# Changing a minibinder against a ChrR-like cupin protein

The target, a bacterial ChrR-like cupin domain-containing protein: MINIQESRYGVDELLVADAEADERRWLPFGDSAFTLPLLFDVRGGSWVSIFKAKGVGTIERHRHSNPVTGWTLEGTWGYRERDWIARPGTFIFEPAGDIHTLYVHPEAGHMKALFHVFGPLVYLDDDGNAEGYDDVLVRLDRYAAHCKSVGLGEDFVRTLIR

The starting binder, 89 residues long: SKENKRRVERLIEFAKQLAKKIRAVLEDPGLTPEEKLRKLDELEKEMDEFLAKFEGIKDPKVKKTRKNAYKDLMHYFRIVRKKVRKMMQ

Folding the sequences together gives this model.
């Protein structure tokens, strides 16, 4: 018979009760977009964030080496490489290796979605050449700097690391 | 400038209203697929005429917004026409 008990050796759970209550938590991401980190899974190499944007146009073109899942909270958005439009309640599973050009769809003129990114992103220029790179540690370092600059403190980011 | 800010706002609002019209055509149960395609052609002409008003404006933000509005709306026309053509099969 196996006796089941709560583990002594697991990582702590993470609860973000009201993620959007503090506007300082939004990290600018380009001209018209923001990301709000919820979890930096540094051991697994993944991260979870809320992403929002408004206006018309392309956010970025990237290739991801691992899956991405997304859940649309508000507005309308899509990928220029696809023929679907995400609306509130839309779930998307993005397989590893996809090249995606995210844009805000004009119907709502804004969007907000929860994304879980399971591995690195390689940003691409218009010719398909690598021009940038993110992984969980790059994202964490950038967010720590943001937290310092807005008065949350550089160590605030530690509350989101697992 | 103040004038260019209004131009950007007009472009964004037009794109929103046109996107709503495109969706309304797609979802109108009273239109045949052939009628939907004809109305989409009319809406594309409306877009071309509106965006032509912003040709020649040198402001980088106005130029970028006009370019993006065109690209996004043309992408939407493509999606919707594809769906409508499937209704004809």
């Amino acid at each position: 018979m196996i006796n089941i008990q709560e583990s002594r050796y697991g990582v702590d759970e993470l609860l973000v009760a009201d993620a959007e209550a503090d506007e300082r938590r939004w990290l600018p991401f380009g001209d018209s977009a923001f990301t709000l980190p919820l979890l930096f899974d540094v051991r697994g190499g993944s991260w979870v964030s809320i992403f929002k944007a408004k206006g018309v146009g392309t956010i970025e073109r990237h290739r991801h080496s691992n899956p991405v899942t997304g859940w649309t909270l508000e507005g309308t958005w899509g990928y220029r490489e696809r023929d679907w439009i995400a609306r509130p309640g839309t779930f998307i599973f993005e397989p590893a290796g996809d090249i995606h050009t995210l844009y805000v769809h004009p119907e709502a003129g804004h969007m907000k979605a929860l994304f879980h990114v399971f591995g690195p992103l390689v940003y691409l220029d218009d010719d398909g050449n690598a021009e940038g790179y993110d992984d969980v540690l790059v994202r964490l370092d950038r967010y720590a700097a943001h937290c310092k600059s807005v008065g949350l403190g550089e160590d605030f980011v530690r509350t989101l690391i697992r | 400038s103040k004038e260019n800010k209004r131009r950007v706002e007009r472009l964004i609002e037009f794109a929103k209203q046109l996107a709503k019209k495109i969706r309304a055509v797609l979802e109108d149960p009273g239109l045949t697929p052939e009628e939907k395609l004809r109305k989409l052609d009319e809406l594309e002409k409306e877009m071309d005429e509106f965006l032509a008003k912003f040709e020649g404006i040198k402001d980088p933000k106005v130029k970028k917004t006009r370019k993006n509005a065109y690209k996004d709306l043309m992408h939407y026309f493509r999606i919707v026409r594809k769906k409508v053509r499937k209704m004809m099969q």

The site consists mostly of target loops, around Val56, from Arg80 to Arg87 and from His105 to Gly109, along with strand residues such as Tyr103 and Val104. The binder faces it with helices 1 and 3. All structures and binding outcomes here come from computer prediction, and none has been measured.

## p.Asp48Asn + p.Asn68Leu

Binder Asn68, in helix 3, rests against target Val56 and Gly57, while Asp48, in helix 2, makes no lasting target contact. Is this pair an upgrade over the starting design? Yes, it is a predicted upgrade, and both changes carry forward.

Leu68 keeps the Val56 contact, and Asn48 stays out of the interface. Binder Thr65 now meets target Val56 and binder Ile79 meets target Ile85, though binder Asp72 loses its hydrogen bond to the Gly57 backbone. Nonpolar leucine plausibly suits valine, but neither change is tested alone.

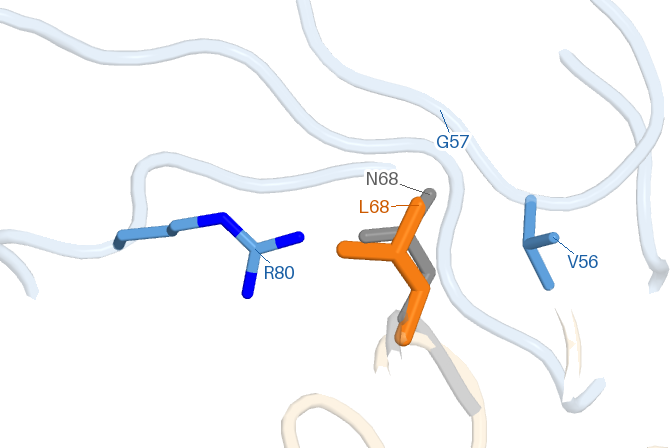
p.Asn68Leu near target Val56, Gly57 and Arg80, with the old side chain gray, the new one orange and target residues blue. Only one of the repeated predictions is pictured each time, with dashes for its possible hydrogen bonds; only those that persist from model to model count as bonds in the text.

## p.Ala15Leu

Binder Ala15, in helix 1, just grazes target Pro106. Is leucine predicted to improve on the best design so far? No, it is a large step backward.

Leu15 makes fuller contact with Pro106. Its bulk may keep the helix from settling against this loop.

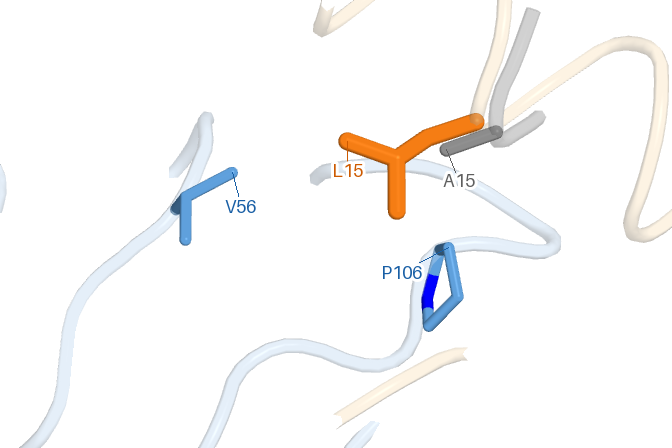
p.Ala15Leu beside target Val56 and Pro106.

## p.Ile79Arg

Binder Ile79, in helix 3, lies against target Asp83 and Ile85. Should we expect arginine to boost binding? No, expect a steep decline.

The mutant cannot be placed reliably on the target. Although arginine could in principle pair with Asp83, a long, charged side chain probably fits poorly here.

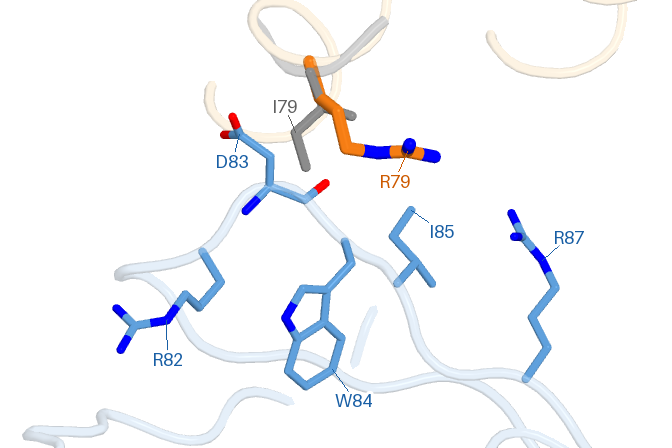
p.Ile79Arg with target Asp83, Trp84, Ile85 and Arg87.

## p.Ala69Leu + p.Ile79Tyr

In binder helix 3, Ala69 brushes target Val56, and Ile79 contacts target Asp83 and Ile85. Do these larger residues improve the fit? No, predicted binding worsens greatly.

Leu69 presses on Val56, and Tyr79 adds target Trp84 to its neighbors. Binder His75 trades packing for a hydrogen bond with target Tyr103, and binder Tyr76 gains one to target Arg87. The added bulk may shift the helix unfavorably, though either change could be responsible.

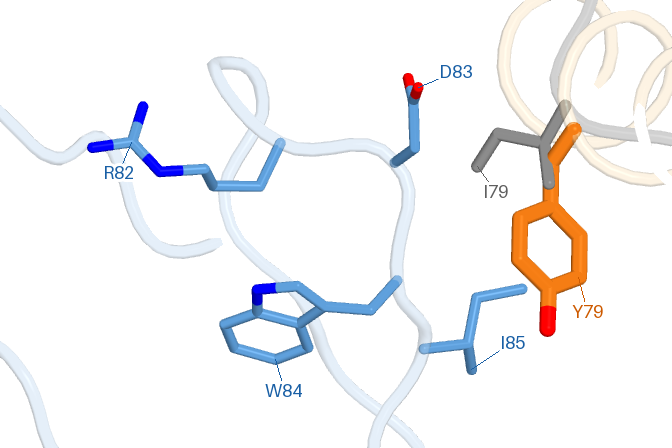
p.Ile79Tyr with target Arg82, Asp83, Trp84 and Ile85.

## p.Lys16Val

Binder Lys16, in helix 1, lightly touches target Pro106, Glu107 and Ala108. Should we expect valine to leave binding intact, or alter it? Expect it to alter binding, much for the worse.

Val16 skims Pro106, Glu107 and Gly109. Binder Ile12 reaches target Gly55, while binder His75 and Tyr76 gain hydrogen bonds to target Tyr103 and Glu107, respectively. These contacts do not explain the decline.

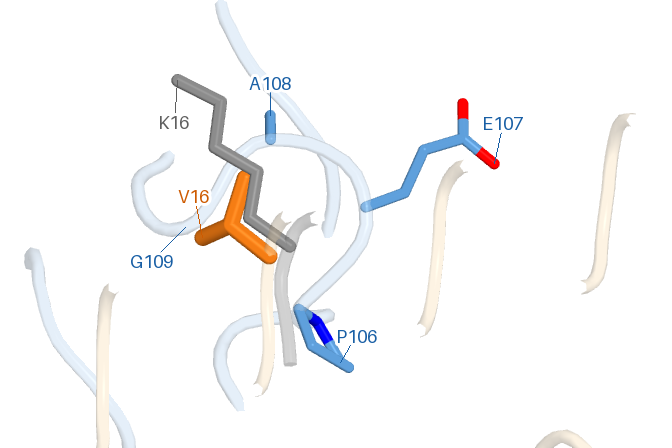
p.Lys16Val along the target loop from Pro106 to Gly109.

## p.Tyr76Met

Binder Tyr76, in helix 3, sits against target Ile85 and His105. True or false: methionine here would favor binding? False; it is predicted to disfavor binding strongly.

No dependable bound arrangement emerges. Flexible methionine probably cannot replace the broad, rigid face of the ring.

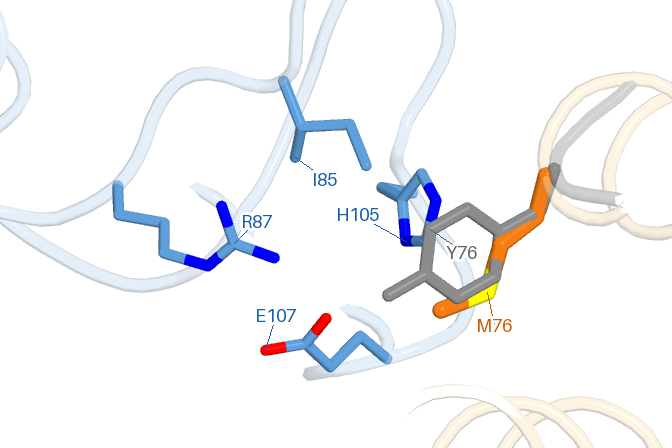
p.Tyr76Met among target Ile85, Arg87, His105 and Glu107.

## p.Ala15Glu + p.Tyr76Ile

Binder Ala15 is just within reach of target Pro106, and binder Tyr76 leans on target Ile85 and His105. Is this pair an upgrade over the best design so far? No, it is a major predicted downgrade.

The binder's placement is uncertain. A charge beside proline could be costly, as could losing the aromatic ring, and this mutant cannot separate the two.

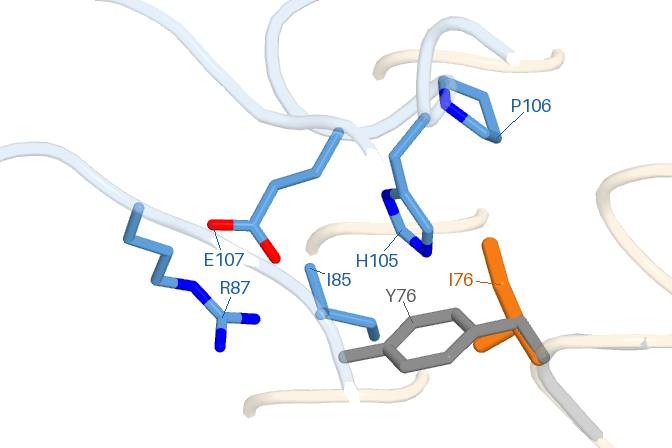
p.Tyr76Ile, overlaid on the earlier design's pose, with target Ile85, His105 and Pro106.

## p.Ile79Met

Methionine keeps binder position 79 nonpolar, where isoleucine touches target Asp83 and Ile85. Is this mutant predicted to be an improvement? No, it is a step backward.

Met79 retains both neighbors and also reaches target Trp84, so lost contact is not the explanation. The stiffer, branched shape of isoleucine may be what matters.

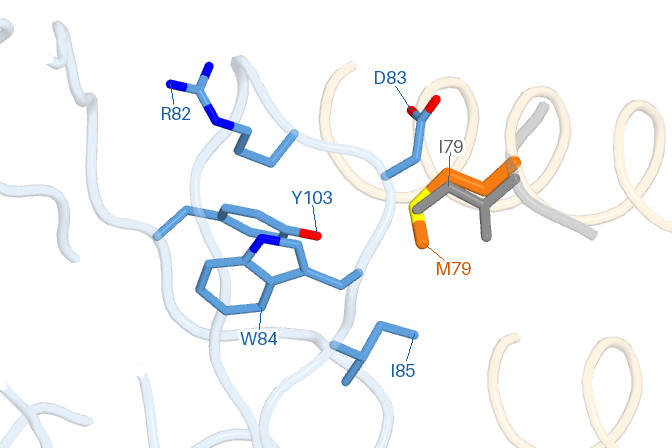
p.Ile79Met near target Asp83, Trp84 and Ile85.

## p.Ala19Ile + p.Arg78Val

Binder Ala19, in helix 1, nestles against target Pro106 and Glu107, and binder Arg78, in helix 3, forms a salt bridge with target Asp83. Should we expect these changes to boost binding? No, expect a sharp decline.

The modelled complex is too uncertain to assign contacts. Isoleucine may crowd the loop, and valine cannot form a salt bridge; either could account for the loss.

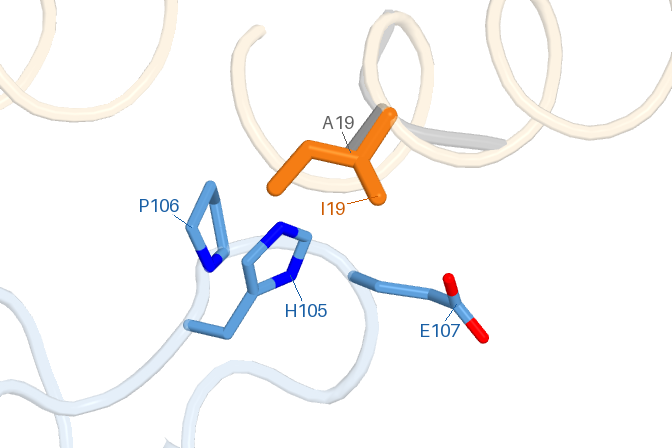
p.Ala19Ile, overlaid on the earlier design's pose, with target His105, Pro106 and Glu107.

## p.Asp72Tyr

Binder Asp72, in helix 3, forms a salt bridge with target Arg80 and lies against Tyr103 and Pro106. Does tyrosine improve complementarity? No, predicted binding becomes much worse.

The mutant finds no convincing placement. A large ring probably does not fit among these target residues.

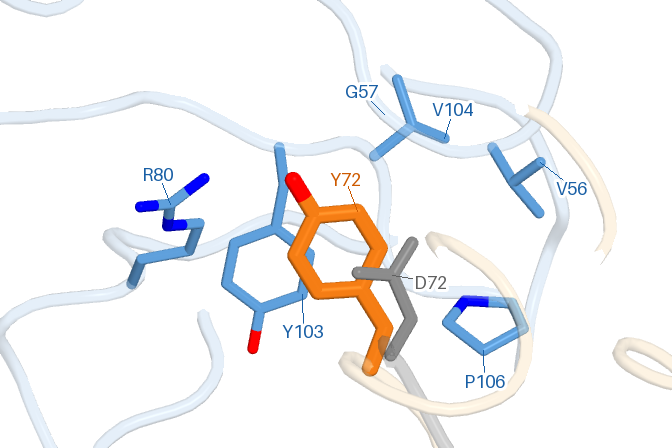
p.Asp72Tyr among target Arg80, Tyr103, Val104 and Pro106.

## p.Ile79Leu

Leucine is an isomer of binder Ile79, the neighbor of target Asp83 and Ile85. Should we expect so small a change to leave binding intact? No, predicted binding changes for the worse.

Leu79 holds on to Asp83 but not Ile85. Since methionine keeps both and also falls short, the likelier common factor is isoleucine's branching close to the backbone.

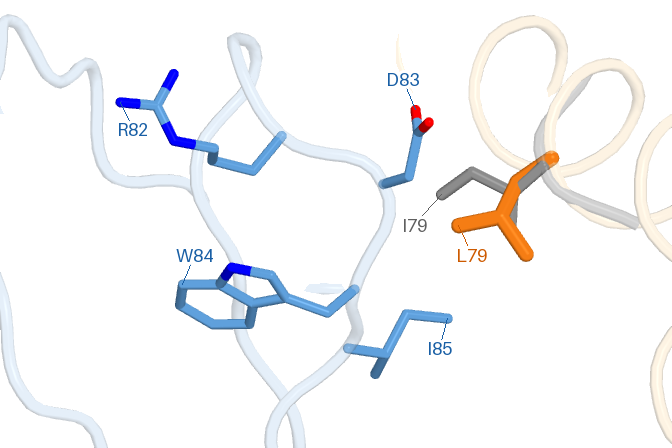
p.Ile79Leu beside target Arg82, Asp83, Trp84 and Ile85.

## p.Lys71Gly + p.Ile79Arg

In binder helix 3, Lys71 touches target Arg80 despite their like charges, and Ile79 meets target Asp83 and Ile85. True or false: this pair would favor binding? False; predicted binding is far poorer.

There is no trustworthy bound structure. Arg79 is already damaging alone, and glycine, which removes a repulsion but tends to loosen helices, does not rescue it.

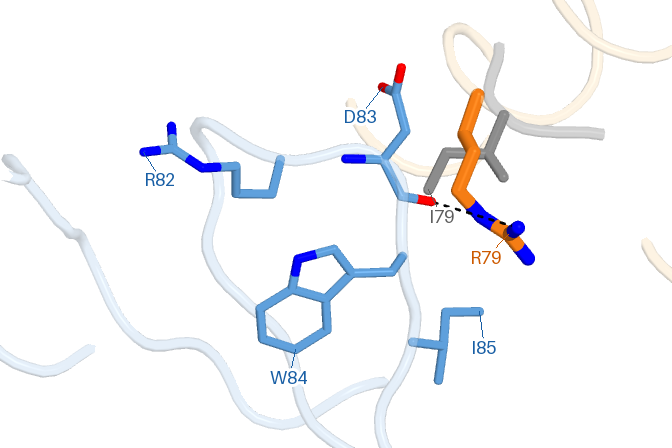
p.Ile79Arg facing target Arg82, Asp83, Trp84 and Ile85.

## p.Tyr76His

Histidine puts a different ring where binder Tyr76 contacts target Ile85 and His105. Is it an upgrade for binding? No, it is predicted to be a severe downgrade.

How this mutant docks is unclear. A smaller, more polar ring seems insufficient, which suggests that tyrosine's size and shape both count.

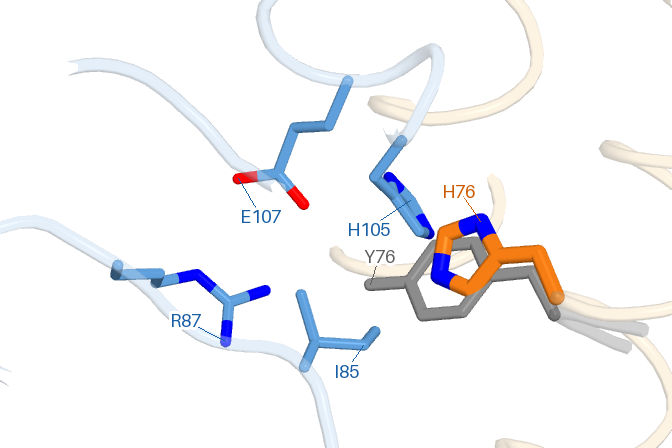
p.Tyr76His with target Ile85, Arg87, His105 and Glu107.

## p.Ala19Tyr + p.Arg23Gly

In binder helix 1, Ala19 contacts target Pro106 and Glu107, while Arg23 forms a salt bridge with Glu107 and touches the target's like-charged Arg87. Is this pair predicted to be an improvement? No, it is a long step backward.

No reliable complex is predicted. Tyrosine may be too large for alanine's space, and glycine gives up the salt bridge, but their separate effects are unknown.

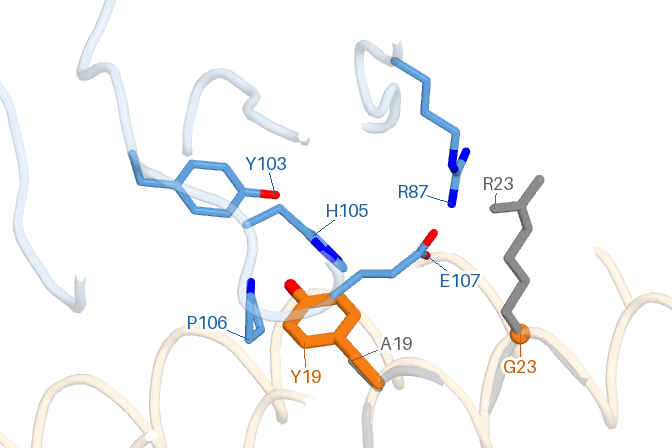
p.Ala19Tyr + p.Arg23Gly, overlaid on the earlier design's pose, with target Arg87, Pro106 and Glu107.

## p.Lys20Arg

Binder Lys20, in helix 1, makes only glancing contact with target Glu107. Should we expect arginine to boost binding? Yes, a boost is predicted, and the change carries forward.

Arg20 forms a hydrogen bond to the Glu107 backbone. It keeps the positive charge, and its longer reach and additional donor groups probably make that bond possible.

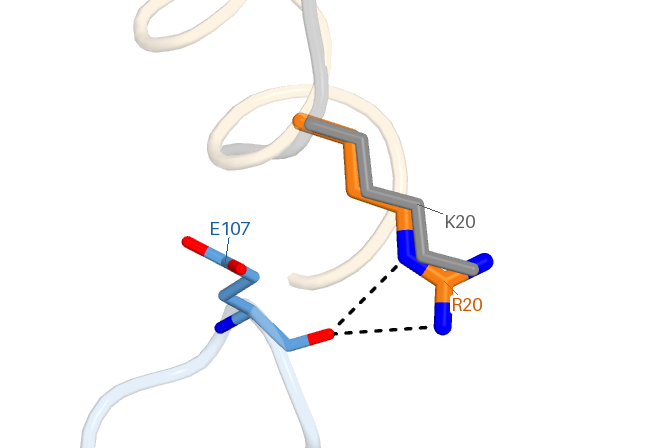
p.Lys20Arg next to target Glu107.

## p.Lys64Glu + p.Tyr76His

In binder helix 3, Lys64 grazes target Asp31, and Tyr76 rests on target Ile85 and His105. Do these changes improve the fit? No, computed binding worsens greatly.

The bound position is unresolved. His76 alone already causes a large loss, so any repulsion between Glu64 and Asp31 remains conjecture.

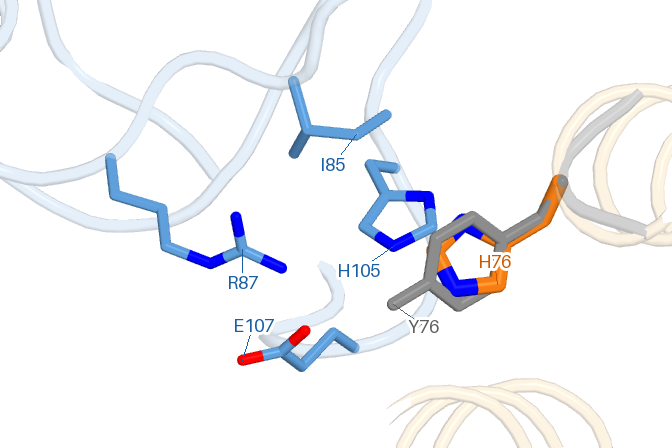
p.Tyr76His, overlaid on the earlier design's pose, with target Ile85, Arg87, His105 and Glu107.

## p.Asp72Asn

Binder Asp72 pairs its charge with target Arg80 and touches Tyr103 and Pro106. Should we expect neutral asparagine to leave binding intact, or alter it? Expect it to alter binding for the better. This change carries forward too.

Asn72 keeps the packing, hydrogen-bonds to Arg80 and adds a hydrogen bond to the target's Val104 backbone. Binder Ile12 also meets target Gly55. Unlike tyrosine, asparagine preserves the size, and its amide can donate as well as accept hydrogen bonds, which probably outweighs the lost salt bridge.

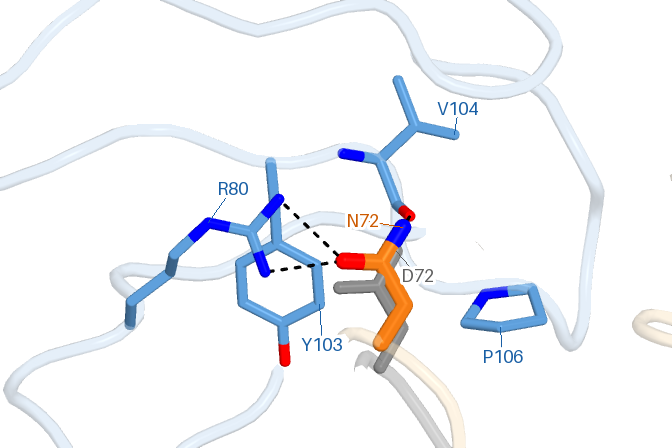
p.Asp72Asn among target Arg80, Tyr103, Val104 and Pro106.

## p.Lys71Glu + p.Leu73Trp

In binder helix 3, Lys71 lies against target Arg80, and Leu73 against target Pro106. True or false: this pair would favor binding over the best design so far? False; it is predicted to disfavor binding heavily.

Glu71 forms a salt bridge with Arg80, and binder Lys16 settles against target Gly109, but Trp73 only skims Pro106. Poor accommodation of tryptophan may outweigh the new charge pair, though neither change is tested alone.

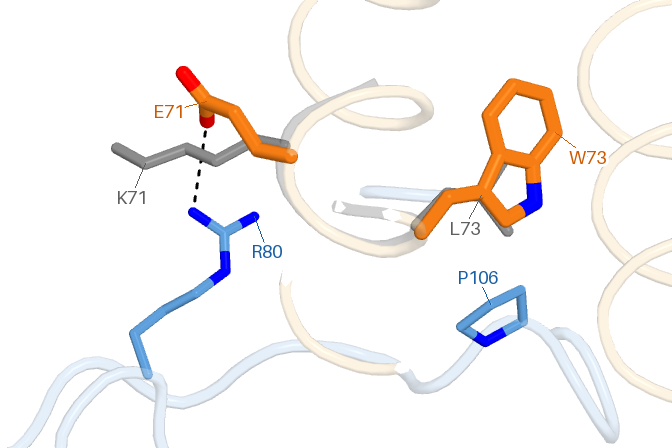
p.Lys71Glu + p.Leu73Trp with target Arg80 and Pro106.

## The resulting design

The best design overall carries p.Lys20Arg + p.Asp48Asn + p.Asn68Leu + p.Asp72Asn. Its predicted binding is far better than that of the starting design, and its interface is modelled with confidence.

Its sequence: SKENKRRVERLIEFAKQLARKIRAVLEDPGLTPEEKLRKLDELEKEMNEFLAKFEGIKDPKVKKTRKLAYKNLMHYFRIVRKKVRKMMQ

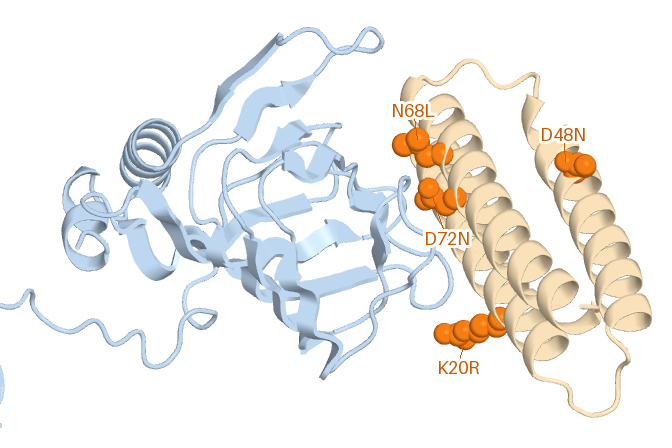
The whole final complex, with the target pale blue, the binder pale orange and side chains that differ from the start as orange spheres.

## What this target wants from a binder

The predictions favor a closely fitted helix 3. At binder position 72, they prefer a small amide that hydrogen-bonds to target Arg80 and the Val104 backbone. They favor tyrosine at 76, against target Ile85 and His105, and isoleucine at 79, beside target Asp83. Nonpolar Leu68 appears to suit target Val56, although that evidence comes from a paired change. Binder His75 lies against target Arg80 and Tyr103, while binder Lys64 and Lys82 form salt bridges with target Asp31 and Asp83, respectively.

On helix 1, the predictions favor alanine at 15, and probably at 19, next to target Pro106. They also prefer lysine over valine at 16, and arginine at 20, which joins binder Arg23 in engaging target Glu107.

They argue against adding bulk around target Pro106 and against replacing binder Tyr76 or Ile79, even with similar residues. Extra contacts alone are a poor guide, since several mutants gain them and still lose predicted binding.